A site built from helices poses a mixed chemical problem. Leucines, isoleucines and alanines offer nonpolar surface to bury, but among them stand arginines, glutamates and amide side chains, which give up water at a cost unless the binder supplies a partner. The target here is the flagellar protein FlgN from Chromobacteriaceae. All structures and effects below come from structure prediction, with no binding measured.

Target sequence: MDRKQLYRQLFATVGGDLSDYPRLSALLEQQFRAALAHDAAALERCAAEIAALCDKLERSRRERLSLVESLLPAGAERSMAEVLKVLPQALREQGEAHWQRLRALIADCRERNLRNGQLLQERRQLLQRVLEGESDVYAAQ

Starting design, a 70-residue minibinder: MEDVIKELKKEYKEYREERKKKIKKSLKSSSPEEVVEIILKFFLGEFDFLLSINPFIQNFLSNLINRFLI

Co-folded model of the target and the binder:
Amino acid sequence: MDRKQLYRQLFATVGGDLSDYPRLSALLEQQFRAALAHDAAALERCAAEIAALCDKLERSRRERLSLVESLLPAGAERSMAEVLKVLPQALREQGEAHWQRLRALIADCRERNLRNGQLLQERRQLLQRVLEGESDVYAAQ
Amino acid sequence: MEDVIKELKKEYKEYREERKKKIKKSLKSSSPEEVVEIILKFFLGEFDFLLSINPFIQNFLSNLINRFLI
């Protein structure tokens, strides 16, 4: 495969991810709201959709890593920054802008997932204390 | 990572089906006090499951940011 085709495929993976990470962010927001509302059906749907989307995004990452390895000489750092900095200025600036936007979307998802983990932990701890209080009550039945 | 996502999907599916069966069985013959306990234990289980997969998602996203690779 020639270098033009490798770069086209590389940018296609970035474009796909730019569409998919906003979906992941929305699912993570839905998970947060479902946990607050104790909506078991929504929690089930969110978990299934998040898992499926993460699987798709991991396949995209693996494809992108393979393309980066094909574009860079042996021993070079395997990164998007390295593949982009050798491009003509117009293509490089466009690629860097899309890559930075993608990184911002990933960071948003990371923050939302962290927030969700904290909420789930707090709710689990509350439920555990309530159940322990019930077990401390004399079971006269 | 690919194996992790597969395991997350498998664990969630198996876990969810088993818990639905257990809940339906328990609710058929329960007093009001037992219903409250069953509901609380149900949500405790839901949060336990979600907490078991949350760190895998967090690690995936963190590796994308921290390694600056892909």

The binder's second helix makes most of the starting contacts, running from the target's L131 past N113 to I106, while its first helix reaches the target's E44 and A51. Each trial is made on the working design, the best so far, and compared with it. Edited residues always belong to the binder, and the residues they touch to the target.

## Trial 1

The edits are L51Y, I65K and L69F. L51 lies against L120, Q121 and R124, I65 against I106, A107 and R110, and L69 grazes M80. Predicted binding is far weaker, and the model cannot place the binder reliably. Tyrosine may crowd its site, or lysine may be repelled by R110.

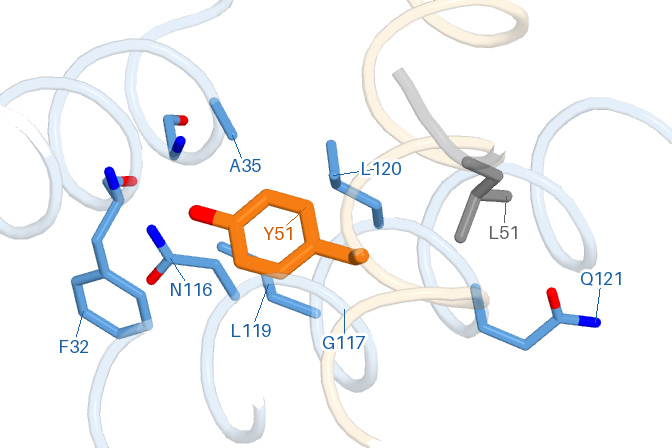
L51Y near the target's G117, L120 and Q121, with the old side chain gray, the new one orange and target residues blue. These views use one predicted model apiece and draw its polar contacts as dashes; only those that persist from model to model count as bonds in the text.

## Trial 2

F43E replaces a ring resting on H38. Q58A replaces an amide that hydrogen-bonds to N113 and the backbone of R110 and L114. The predicted effect is strongly negative, with no dependable complex. Glutamate cannot supply an aromatic face, nor alanine a side-chain hydrogen bond, so either loss could matter.

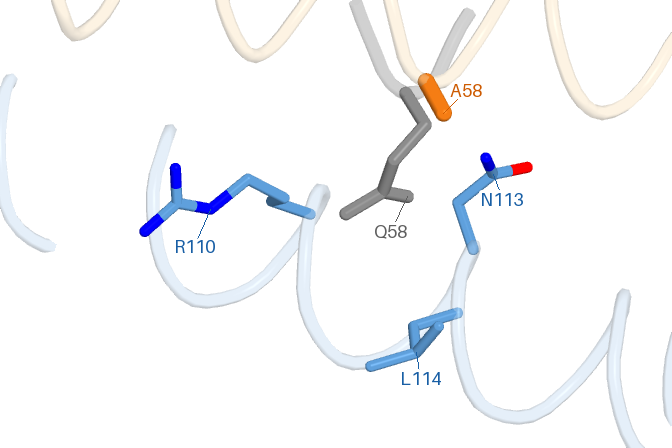
Q58A with the target's R110, N113 and L114.

## Trial 3

L51M changes the leucine beside L120, and N54F an asparagine hydrogen-bonded to both the side chain and backbone of N113. The variant is predicted to bind far more weakly, in an uncertain position. Phenylalanine is bulkier and cannot make the amide's bonds, a plausible cause, though methionine may contribute.

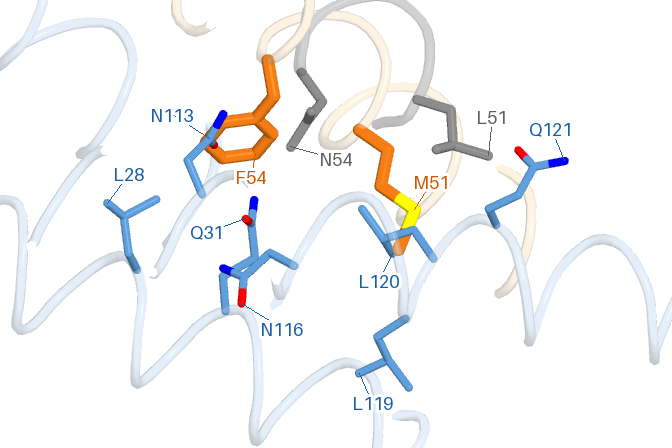
L51M and N54F near the target's N113, L120 and Q121.

## Trial 4

This trial combines L50Q, I65Y and I70N. L50 touches L43 and L120, I65 covers I106, A107 and R110, and the terminal I70 meets R64, L65 and V68. Predicted binding is weaker. Q50 keeps its neighbours and adds hydrogen bonds to Q31 and the L43 backbone, but Y65 retains only A107, and N70 only bonds to S79 through its backbone. Lost nonpolar contact probably outweighs the new bonds.

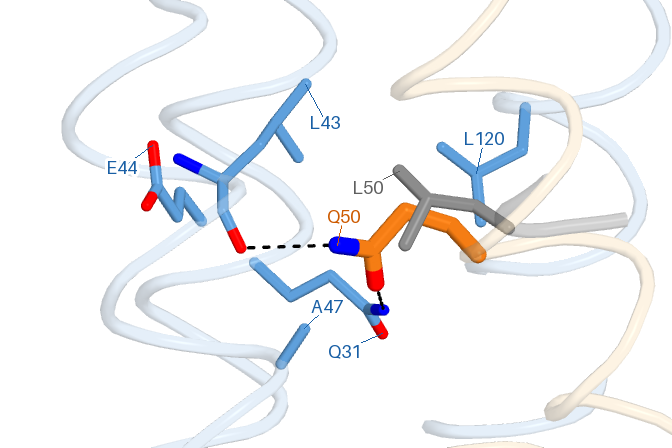
L50Q with the target's Q31, L43 and L120.

## Trial 5

L61I alters a leucine against C109 and R110, and F68Y a loop residue that brushes W99 and R103. The predicted effect is negative. The binder shifts, with I61 now meeting C54 and N113, while Y68 hydrogen-bonds to D17 and R64 and lies among Y21, W99 and I106. Despite those gains, the displaced helix may fit less well.

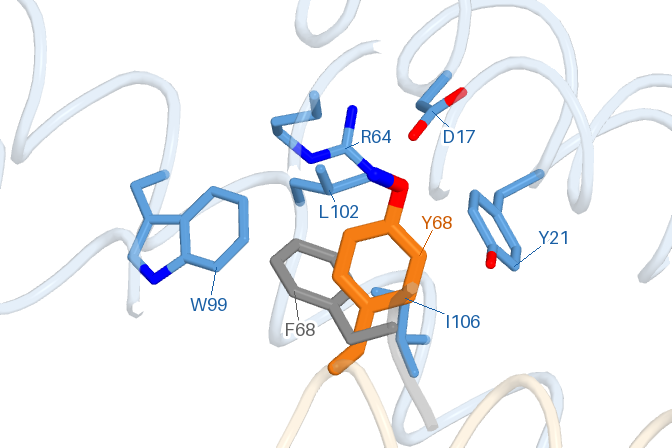
F68Y among the target's D17, Y21, R64 and W99.

## Trial 6

The edits are Y12H, at a first-helix position without a lasting contact, and L51I, beside L120, Q121 and R124. Predicted binding is essentially unchanged, and the starting design stays in place. H12 also finds no partner, and I51 keeps leucine's neighbours. This site apparently accepts another aliphatic side chain of the same size.

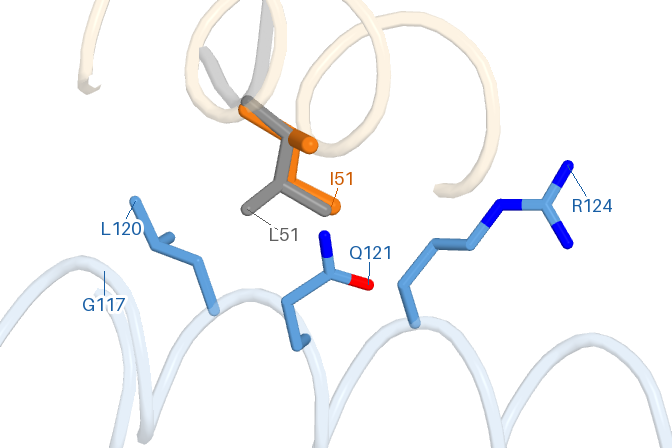
L51I with the target's L120, Q121 and R124.

## Trial 7

E2Y, L50V and L61W come together. E2 only skims D55 and R62, L50 touches L43 and L120, and L61 touches C109 and R110. The design is predicted to bind much more weakly, and no trustworthy arrangement emerges. Tryptophan may be too large for leucine's place, and valine too short to span L43 and L120.

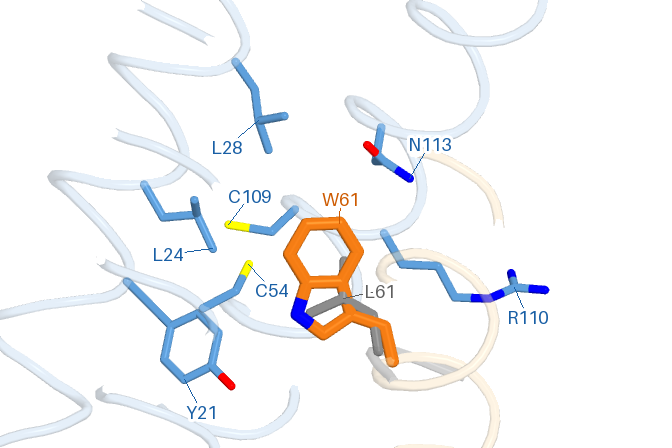
L61W near the target's L24, C109 and R110.

## Trial 8

L40I and L61F change leucines that touch L131 and the C109/R110 pair, respectively, and D48H changes an aspartate salt-bridged to R124. Predicted binding is weaker. I40 adds L127, and F61 adds L24 and N113, but H48 hardly reaches R124. The lost charge pair is a likely cost, although the extra bulk at 61 could also strain the fit.

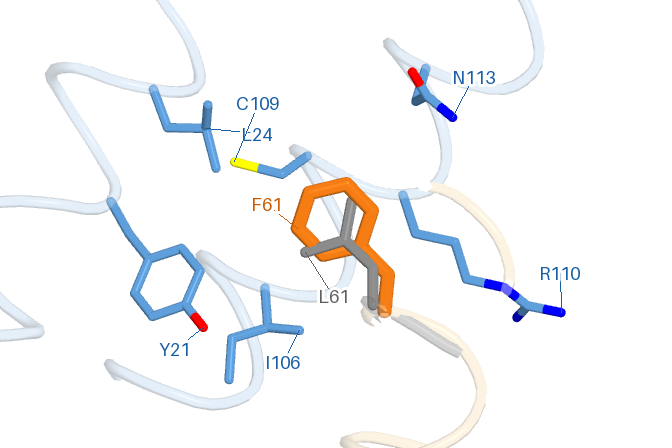
L61F with the target's L24, C109, R110 and N113.

## Trial 9

F60L changes a ring lying on L57 and E58, and I70V shortens the residue against R64, L65 and V68. The predicted effect is sharply negative, and the binder's placement is unreliable. Both edits keep nonpolar character while removing volume, which suggests that this end of the interface depends on side-chain reach.

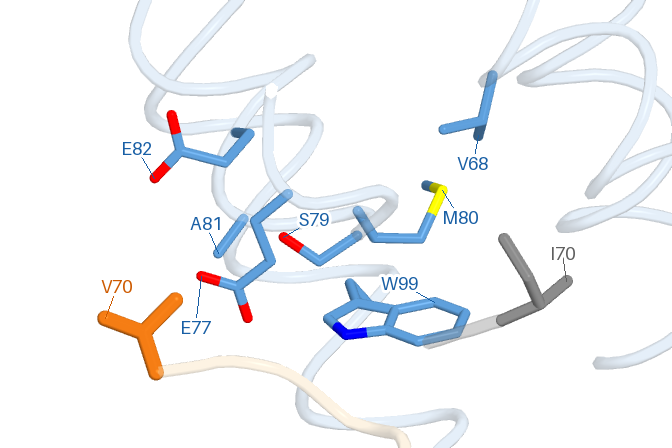
I70V near the target's V68, S79 and M80.

## Trial 10

I5V trims a first-helix residue that rests on A51, and Y12H again changes one with no steady partner. The variant is predicted to bind more tightly and becomes the working design. V5 only grazes A51 and H12 stays free. Elsewhere, the binder's F68 gains the target's R61, and its E17 nears the like-charged E44. These contacts do not explain the gain.

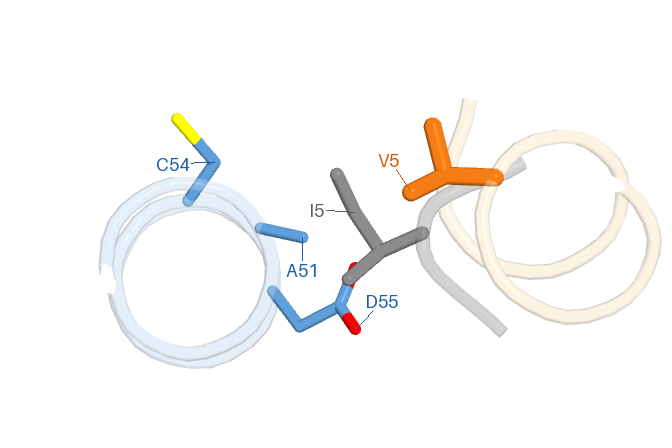
I5V with the target's A51, C54 and D55.

## Trial 11

F42W enlarges the ring against A40, and L51F puts a ring where leucine meets L120, Q121 and R124. Predicted binding is far weaker, with no credible docking. Both designs with an aromatic residue at 51 fare this way, suggesting limited room, though each carries other edits.

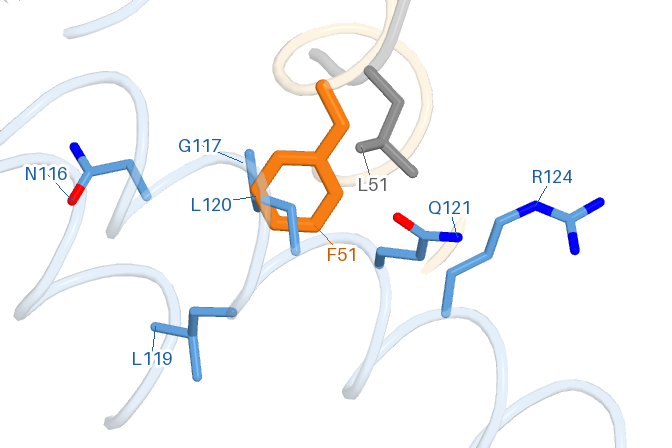
L51F near the target's G117, L120, Q121 and R124.

## Trial 12

I65Y is paired with L69V. I65 covers I106, A107 and R110, while L69 touches S79 and shares a backbone hydrogen bond with M80. The predicted effect is neutral, so neither edit is kept. Y65 exchanges I106 for R103, and V69 loses S79 but keeps the backbone bond. Tyrosine seems tolerable here, making it a less likely sole cause of the loss in trial 4.

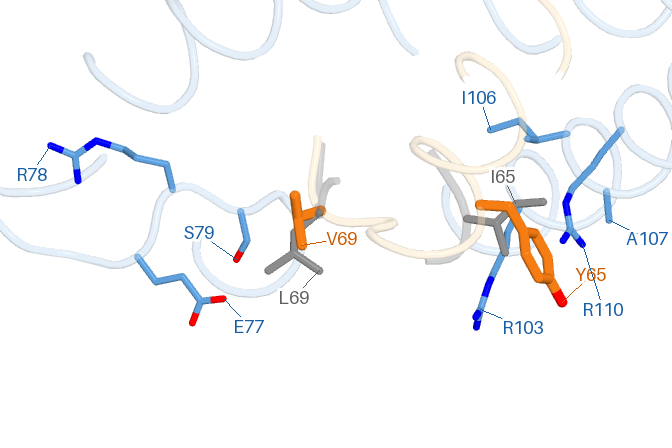
I65Y and L69V with the target's S79, R103, A107 and R110.

## Trial 13

The edits are M1V, L50Q and Q58F. M1 brushes C54, L50 touches L43 and L120, and Q58 bonds to R110, N113 and L114. Predicted binding is about the same, and the working design stands. The binder shifts: V1 meets A51 and D55, Q50 meets A40, L43 and E44, and F58 covers N113, L114 and G117. New packing may offset the glutamine's bonds and a lost salt bridge from the binder's R16 to E44.

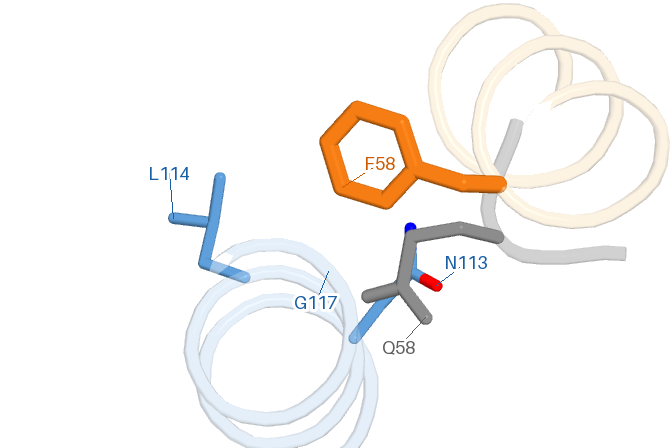
Q58F with the target's N113, L114 and G117.

## Trial 14

K20M, E33K and L69R each alter charge. K20 pairs with E44, E33 touches Y138, and L69 meets S79 and M80. The predicted effect is negligible, and nothing is carried forward. M20 loses its partner, K33 adds E134, and R69 preserves leucine's contacts. These positions seem permissive, plausibly because they lie at the edges and the bond to M80 uses only backbone.

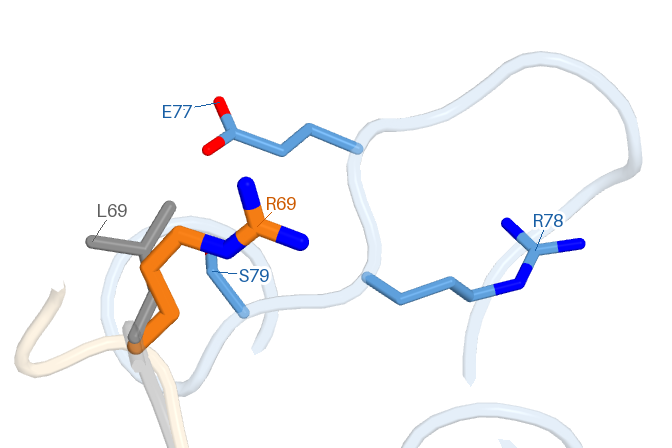
L69R with the target's E77, R78 and S79.

## Trial 15

This trial makes E33W, F43H and L61D. E33 touches Y138, F43 lies on H38 and A40, and L61 on C109 and R110. The variant is predicted to bind far more weakly and cannot be positioned with confidence. Even beside an arginine, aspartate may cost too much to bury, and histidine makes another nonpolar contact more polar.

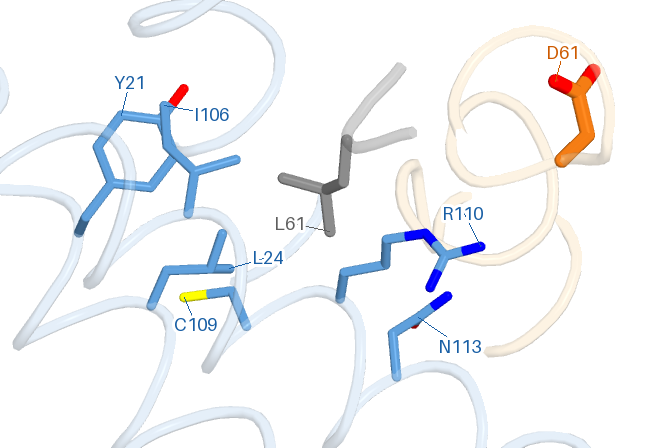
L61D near the target's L24, C109 and R110.

## Trial 16

E2D shortens a glutamate paired with R62 and close to E58. F43Y adds a hydroxyl to the ring on H38 and A40, and L44Y replaces a leucine against R124. Predicted binding is much weaker, and the complex is uncertain. The neighbouring tyrosines may crowd the interface or bury hydroxyls without partners.

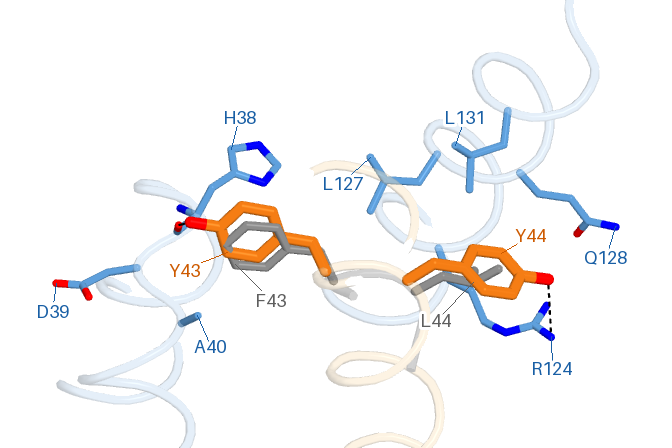
F43Y and L44Y near the target's H38, A40, R124 and L127.

## Trial 17

E33Y, D48E and Q58L change the contact with Y138, the salt bridge to R124 and the hydrogen bonds around N113, respectively. The predicted effect is negative. In a shifted pose, Y33 has no steady partner, E48 keeps the bridge and bonds to Q128, and L58 meets N113 and N116. The binder's R16 also loses E44. Leucine may compensate for glutamine's bonds less well than phenylalanine does.

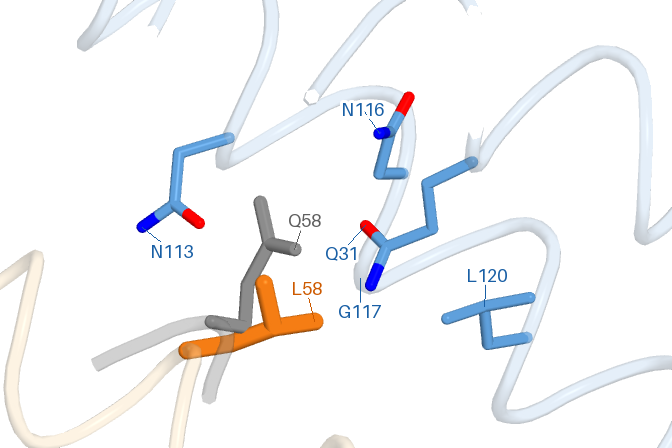
Q58L with the target's N113, N116 and G117.

## Trial 18

The edits are I38A, L40T and L64Q. I38 has no lasting contact, L40 touches L131, and L64 lies among Y21, R61 and I106. Predicted binding is stronger, and all three enter the working design. A38 remains free, T40 meets L127, V130 and L131, and Q64 hydrogen-bonds to Y21 and E58 while keeping I106. The binder's M1 gains A51, C54 and D55, though its E2 and K20 lose salt bridges. An amide plausibly suits the partly polar site at 64, but no edit is isolated.

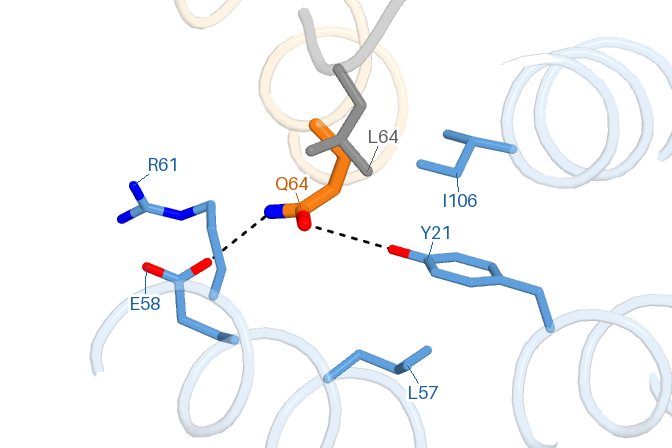
L64Q with the target's Y21, E58 and I106.

## Trial 19

F43I replaces the ring on H38 and A40, and L51M the leucine against G117, L120, Q121 and R124. The variant is predicted to bind more weakly. I43 touches L127 instead of its former partners, and M51 loses G117. Both probably fit less closely than the residues they replace.

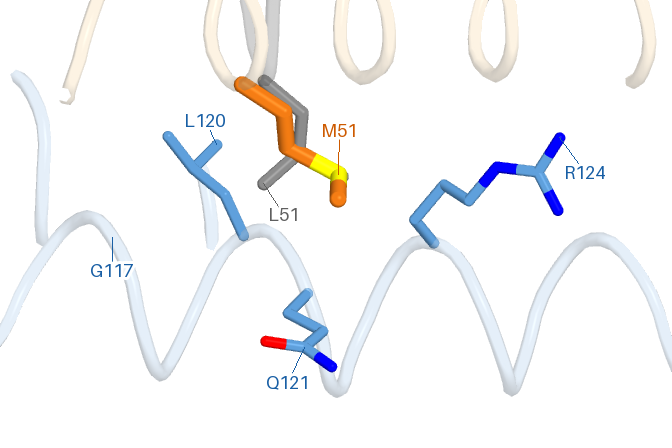
L51M with the target's G117, L120, Q121 and R124.

## What the target asks of a binder

The best design comes from trial 18 and carries I5V, Y12H, I38A, L40T and L64Q. It is predicted to bind far more tightly than the start, with a confidently modelled interface.

Final design: MEDVVKELKKEHKEYREERKKKIKKSLKSSSPEEVVEAITKFFLGEFDFLLSINPFIQNFLSNQINRFLI

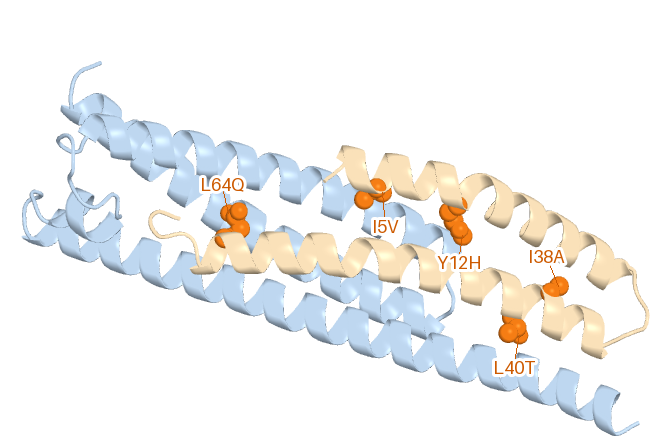
The final complex, with the target pale blue, the binder pale orange and side chains that differ from the start as orange spheres.

The predictions favor a second helix with nonpolar side chains of well-matched size. The binder's F43 covers the target's H38 and A40, and its F47, never edited, lies among H38, L120, R123 and L127. Leucine suits binder positions 50 and 61, and leucine or isoleucine suits 51. The binder's F60 and I70 appear worth keeping at full size.

Between these, the predictions favor polar residues with specific partners: D48 for the target's R124, N54 and Q58 around its N113, and Q64 for its Y21 and E58. Threonine at 40 and valine at 5 accompany the predicted gains, while binder positions 12, 20 and 69 appear more forgiving.

The changes to avoid are rings at 51, replacement of F43, N54 or L61, and loss of the negative charge at 48. Every design with such a change is predicted to bind more weakly, although the edits come in groups and their individual costs remain inferences.